The target is a bacterial DUF6429 domain-containing protein.

Target sequence: MSEPEIDTDRIDEAVLALMFLTLHREYDEDWSPWRAWKSFDWDALGRLHGQDLIHDPVNKAKSVVLTAEGRQRCEDAFYRLFGKGEG

Starting nanobody sequence: EVQLVESGGGLVQPGRSLTLSCAASGFTFSTAFVGWYRQAPGKQRELVAAIFLLLTEYADSVKGRFTISRDNAKNSIYLQMNSLRPEDTALYYCAAKNVGRLESYWGQGTQVTVSS

Co-folded model of the target and the binder:
Amino acid sequence: MSEPEIDTDRIDEAVLALMFLTLHREYDEDWSPWRAWKSFDWDALGRLHGQDLIHDPVNKAKSVVLTAEGRQRCEDAFYRLFGKGEG
Amino acid sequence: EVQLVESGGGLVQPGRSLTLSCAASGFTFSTAFVGWYRQAPGKQRELVAAIFLLLTEYADSVKGRFTISRDNAKNSIYLQMNSLRPEDTALYYCAAKNVGRLESYWGQGTQVTVSS
């Protein structure tokens, strides 16, 4: 009986997708960057940072800043994984 | 039609307390990312406190003094503001983001003035 193999790329995609639930801006202005709460596995956050999808998550803030690509992929992943489709 | 209506603002002395309320119609708070923003004269509207499910976040300037809460039965959120300071003077807005949507709904604001 083989041990299950874990696809960390899929884990990281799920983490990025769940960030959409708390996606917000600190200031209600176009220049304010998008942030999401970061209460997730640190290894996953580190890999997302290494992919330039979020800025450095290692700090005292409870939220992380998404890059432009990260923000777009966050929304796309959310609907792909959790959307019920049209109709 | 979605409406968010804030209440509870007023003029108070430093060190006193106020409770702000926000009631929603046409929108359900229990599954939404909701919060309080404030805008002082000459400043940008900034996040003060947020609640989603069982989790909360606060701006550093209000931690330990303000508490956000939600009453799902009344479809309302509250901001308990203790130890008020003159720098807390602002127009306070209720804001809500539905699950799966990026755009927020906003209330009209309620004024809080902290002055001797």

All structures and binding outcomes here are predictions, with no laboratory measurements behind them.

## L55I

What happens when Leu55, in the binder's CDR2 loop, becomes isoleucine?

The change is predicted to be tolerated, without a clear gain, so the starting sequence remains the working design. Both isomers rest against the target's Trp37, which suggests that the position of the branch matters little.

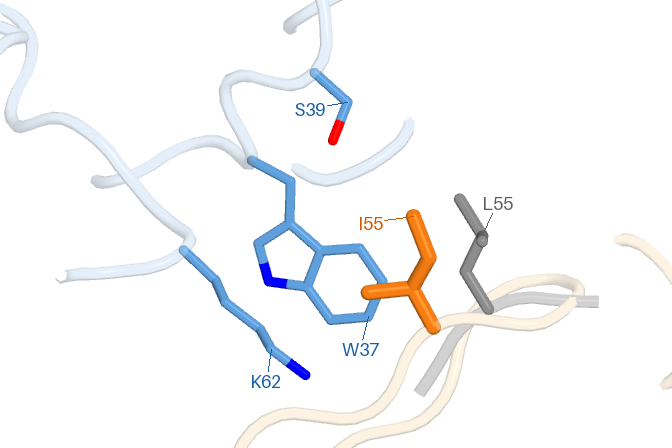
L55I with target Trp37, Ser39 and Lys62, showing the old side chain in gray, the new one in orange and the target's residues in blue. Each close-up shows one of several predicted models, with close polar atoms joined by dashes; the text follows the consensus of the predictions, so the two can differ.

## F33S

How does the binder fare with serine in place of Phe33 in CDR1?

F33S is predicted to diminish binding, and Phe33 stays. The phenyl ring lies against target Thr22, His24 and Trp37, whereas the mutant cannot be placed reliably on the target. Serine is probably too small and polar to cover that surface.

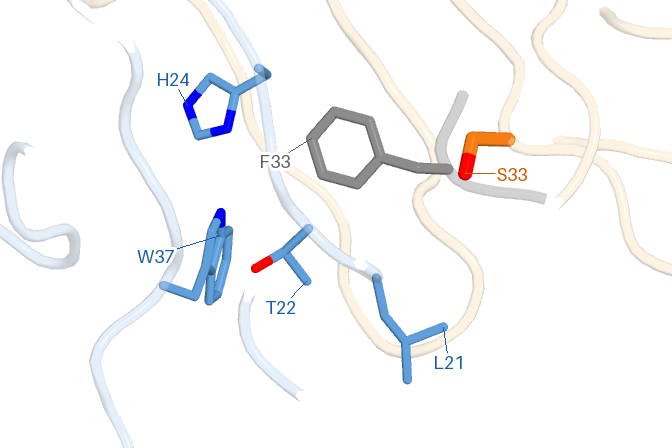
F33S beside target Leu21, Thr22, His24 and Trp37.

## E57M

What does methionine do in place of the binder's Glu57 in CDR2?

The mutant is about level by the score and is set aside. Glutamate touches target Trp37 and forms a hydrogen bond with it. Methionine gives up that bond but reaches target His24 and Lys62 as well as Trp37, so broader contact may offset the loss.

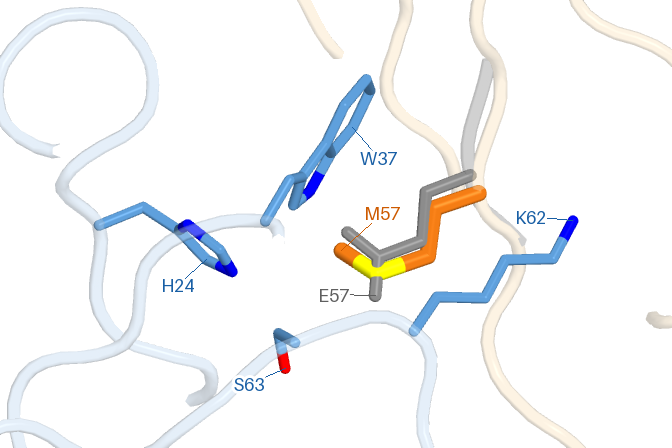
E57M with target His24, Trp37, Lys62 and Ser63.

## F52M

And what does methionine do in place of Phe52, in the same loop?

This mutant is inferior by the score, so Phe52 is retained. Its ring meets target Leu21, Thr22 and Trp37, while the mutant yields no trustworthy model of the complex. A flexible chain may fill this space less well than a flat, rigid ring.

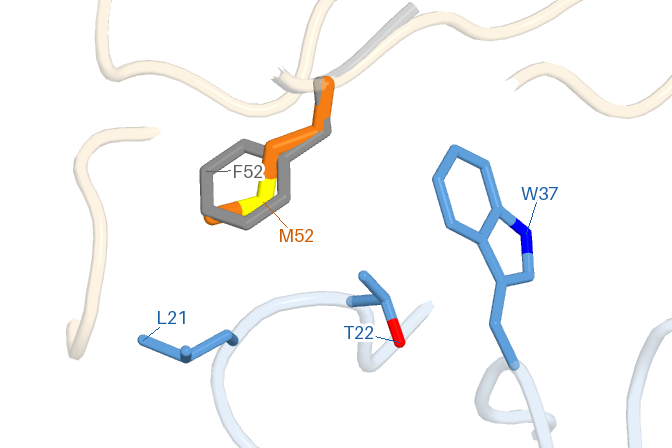
F52M near target Leu21, Thr22 and Trp37.

## E57D

What follows from shortening the binder's Glu57 to aspartate?

E57D is predicted to boost binding and enters the working design. Aspartate loses the hydrogen bond to target Trp37 but still touches that ring, and now meets target Lys62. Methionine also reaches the lysine, with no benefit, so the advantage may come from holding a negative charge near it on a short side chain.

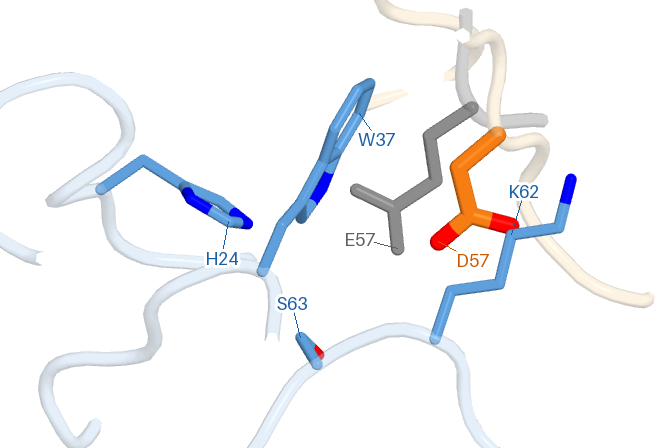
E57D among target His24, Trp37, Lys62 and Ser63.

## K97L

How does leucine compare with the binder's Lys97 in CDR3?

K97L is predicted to be damaging and is dropped. Lysine lies along target Leu23, whereas leucine only grazes target His24. The binder's Leu102 also loses contact with target Leu23 and Trp34, suggesting that the long lysine side chain helps seat the rest of the loop.

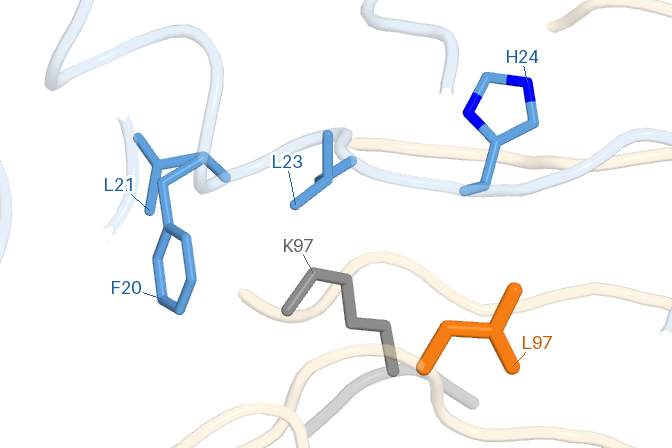
K97L with target Phe20, Leu21, Leu23 and His24.

## F33Q

What if the binder's Phe33 becomes glutamine?

The mutant is far inferior by the score, and the working design stands. The ring's contacts with target Thr22, His24 and Trp37 give way to a complex too uncertain to interpret. Glutamine is longer than serine, so reach alone apparently cannot substitute for a nonpolar aromatic face.

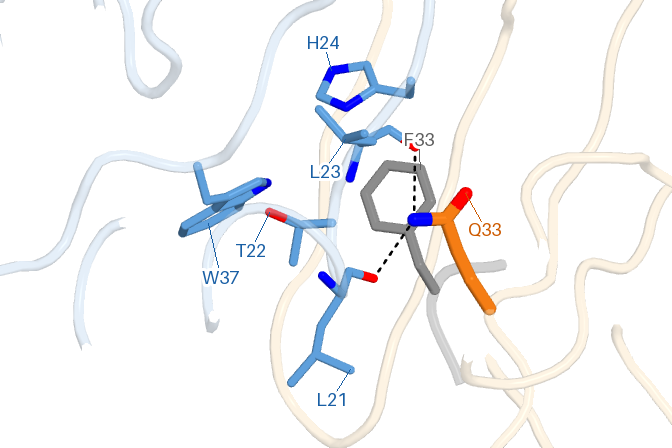
F33Q alongside target Leu21, Thr22, Leu23, His24 and Trp37.

## K97F

What is the effect of phenylalanine in place of the binder's Lys97?

K97F is predicted to diminish binding, so lysine stays. The ring trades target Leu23 for His24, Arg25 and Trp34. Meanwhile, the binder's framework loses the backbone hydrogen bond from Arg45 to target Asp28, along with the contacts of Gln44 with target Glu29 and Leu47 with target Glu26. Accommodating the ring may shift the binder at the expense of these interactions.

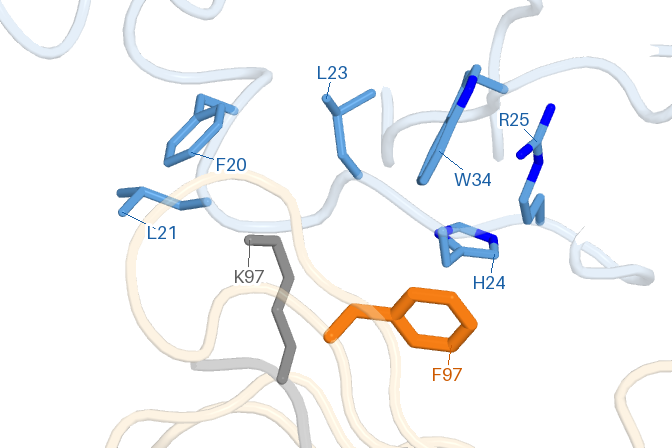
K97F with target residues including Leu23, His24, Arg25 and Trp34.

## D57E and G100L

What happens when the binder's Asp57 returns to glutamate and Gly100 in CDR3 becomes leucine?

The pair is inferior by the score, and neither change is kept. Glu57 forms hydrogen bonds with target His24, Trp37 and Ser63 but leaves Lys62. Leu100 preserves the backbone hydrogen bond to target Tyr79 and adds contact with Phe78. Undoing E57D could account for the decline despite these additions, leaving the leucine's own effect uncertain.

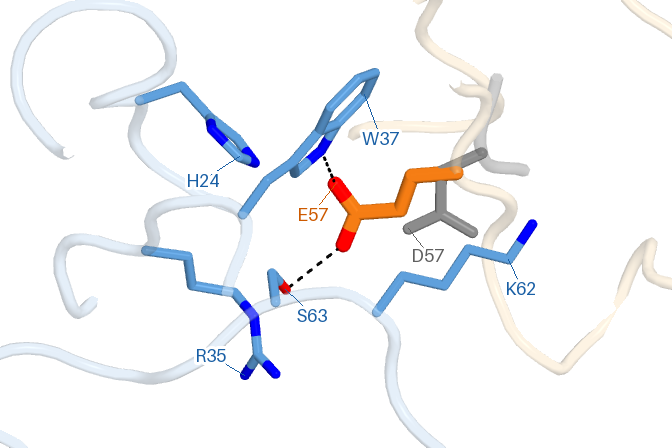
D57E with target His24, Arg35, Trp37, Lys62 and Ser63.

## F33N

How does asparagine fare in place of the binder's Phe33?

F33N is predicted to be severely damaging and is discarded. As with serine and glutamine, no dependable bound arrangement emerges. Together, these polar replacements suggest that the interface relies on the ring covering target Thr22, His24 and Trp37.

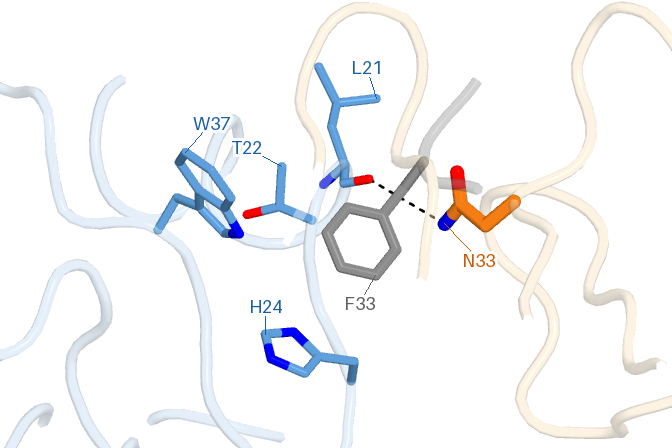
F33N near target Leu21, Thr22, His24 and Trp37.

## G100N

What comes of replacing the binder's Gly100 with asparagine?

G100N is predicted to leave binding about the same, and glycine remains. Either residue forms a hydrogen bond with target Tyr79 through its backbone, which may be why the added side chain makes little difference.

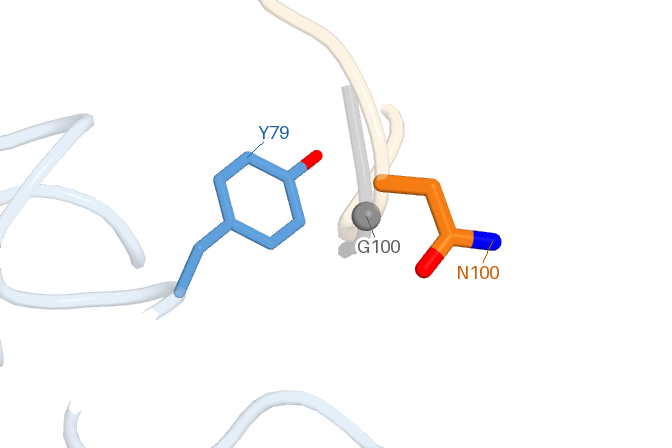
G100N beside target Tyr79.

## L55E

What if the binder's Leu55 becomes glutamate?

L55E is predicted to be advantageous and joins E57D in the working design. Like leucine, glutamate leans on target Trp37, but it also forms a salt bridge with target Lys62. This charge pairing seems to outweigh the loss of binder Ala50's contact with Trp37 and of binder Thr56's backbone hydrogen bond to Lys62.

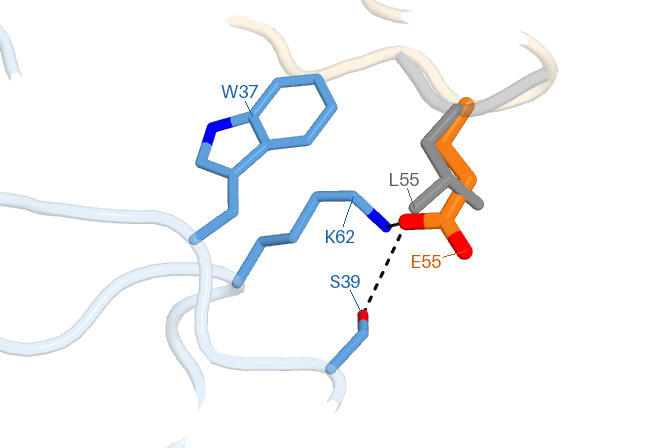
L55E with target Trp37, Ser39 and Lys62.

## E55M

How does methionine compare with the binder's new Glu55?

E55M is predicted to diminish binding, so glutamate is kept. Methionine still touches target Trp37, and the binder's Ala50 and Thr56 regain their contacts, but the salt bridge to target Lys62 disappears. This supports the idea that charge sets glutamate apart from the nonpolar residues tried here.

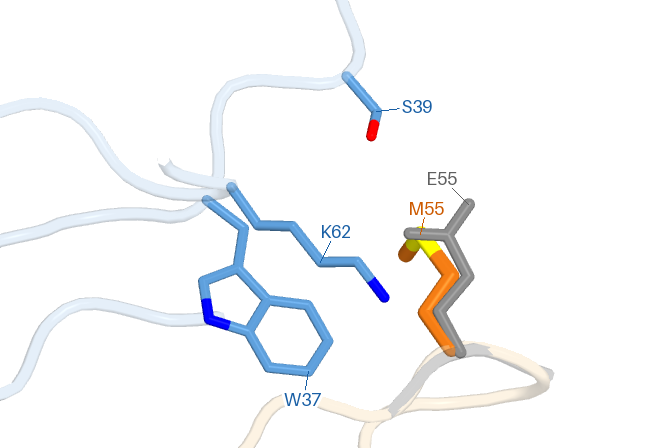
E55M near target Trp37, Ser39 and Lys62.

## E55D and L102E

What results when the binder's Glu55 becomes aspartate and Leu102 in CDR3 becomes glutamate?

The combination is predicted to be damaging and is not carried forward. Asp55 retains contact with target Trp37 and the salt bridge to Lys62. Glu102 gives up leucine's contacts with target Phe20, Leu23 and Trp34 and sits close to the negatively charged target Glu75. Repulsion and lost hydrophobic contact are plausible causes, though neither change is tested alone.

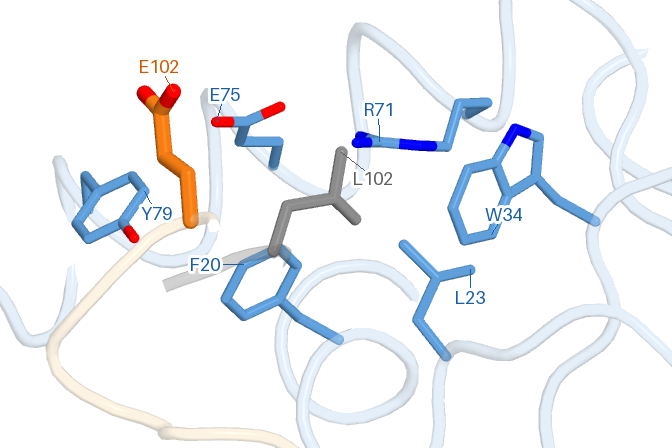
L102E among target Phe20, Leu23, Trp34, Arg71, Glu75 and Tyr79.

## V99L and S104F

How does the binder respond when Val99 becomes leucine and Ser104 becomes phenylalanine, both in CDR3?

The mutant is superior by the score, and both changes enter the working design. Val99 only brushes target Phe20, Leu21 and Phe78, while Leu99 settles against Phe20 and Leu21 and forms a hydrogen bond from its backbone to target Tyr79. Ser104 has no lasting partner, but Phe104 rests on target His24. Both larger side chains may fill unused space, although their contributions cannot be separated.

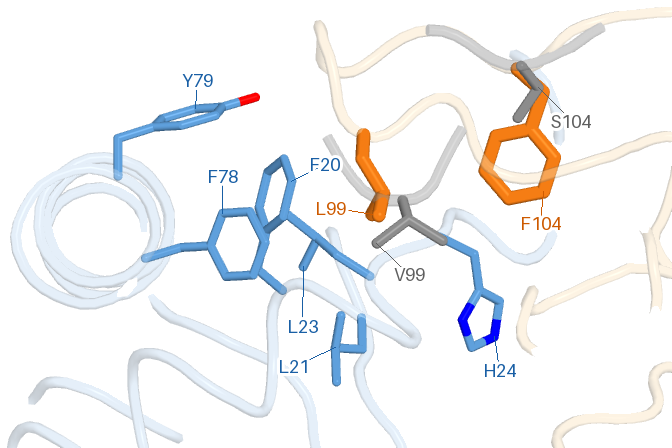
V99L and S104F with target Phe20, Leu21, Leu23, His24, Phe78 and Tyr79.

## F52M in a new background

What does F52M do now that the binder's CDR2 and CDR3 have changed?

It is again predicted to diminish binding, and Phe52 stays. Methionine keeps target Thr22 and Trp37 but misses Leu21. The binder's Leu53 and Thr56 gain contacts, yet its Phe33 and Asp57 part from target Trp37, and its Glu55 fits less closely against target Lys62. The ring therefore appears to help position its neighbours.

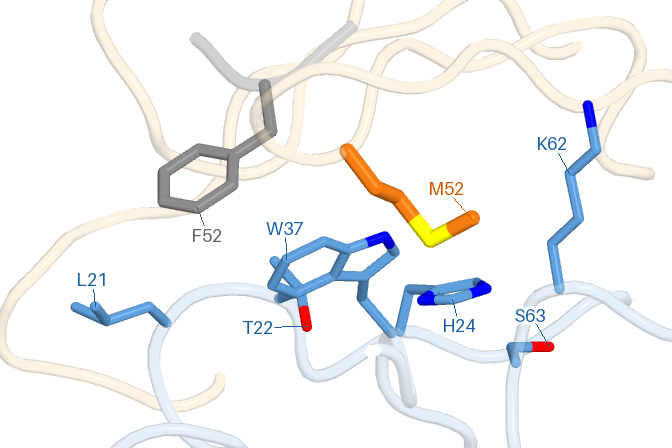
F52M with target Leu21, Thr22, His24, Trp37, Lys62 and Ser63.

## F104Y

What happens when the binder's Phe104 becomes tyrosine?

F104Y is predicted to be tolerated with no clear benefit, so phenylalanine remains. Tyrosine keeps the contact with target His24 and adds a hydrogen bond to the backbone of target Leu23. Binder Lys97 gains a bond to the backbone of target Phe20 but leaves Leu23, and binder Leu102 leaves target Glu75. These gains and losses may cancel.

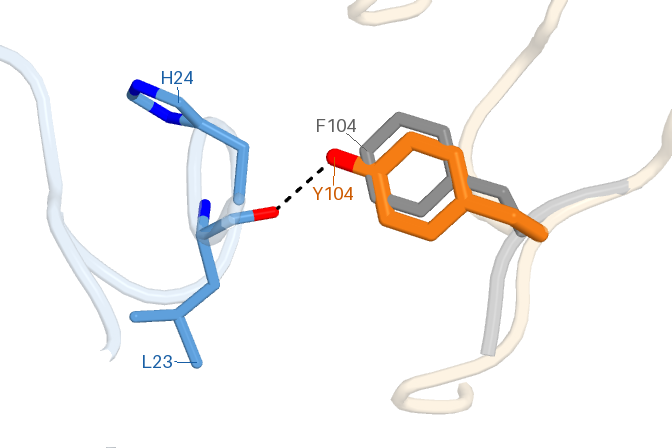
F104Y beside target Leu23 and His24.

## The resulting design

The best design overall carries L55E, E57D, V99L and S104F. It is far superior to the start by the score, and its interface is modelled with confidence.

Final sequence: EVQLVESGGGLVQPGRSLTLSCAASGFTFSTAFVGWYRQAPGKQRELVAAIFLLETDYADSVKGRFTISRDNAKNSIYLQMNSLRPEDTALYYCAAKNLGRLEFYWGQGTQVTVSS

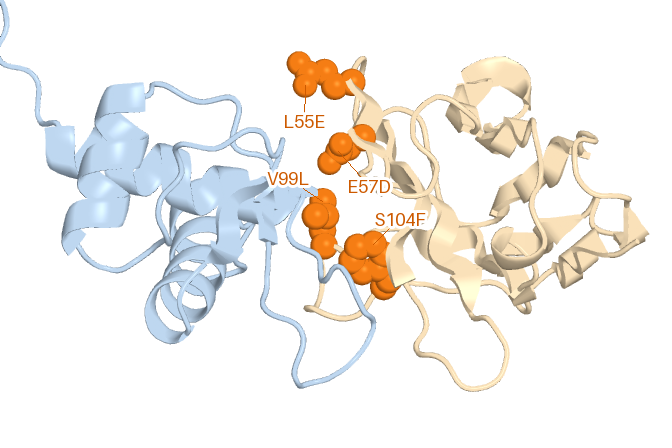
The whole final complex, with the target in pale blue, the binder in pale orange and the side chains that differ from the start as orange spheres.

## What does this target want from a binder?

The predictions favor aromatic rings at binder positions 33 and 52, where phenylalanines cover the target surface around Thr22 and Trp37. Nearby they favor acidic residues, Glu55 and the shorter Asp57, facing target Trp37 and Lys62.

In CDR3, they favor Lys97 against target Phe20 and Leu23, leucine at 102 near target Trp34, and the combination of Leu99 and Phe104, with tyrosine serving about equally at 104. The binder's framework also takes part in the modelled interface: Tyr37, Gln44 through Leu47, and Trp106 engage the target loop from Arg25 to Trp31, including a salt bridge from binder Arg45 to target Asp28.

The predictions disfavor polar residues at binder position 33, methionine at 52, leucine or phenylalanine at 97, and giving up the acid at 55. A negative charge at 102, close to target Glu75, is probably also best avoided. New local contacts do not guarantee stronger predicted binding, especially when contacts elsewhere are lost.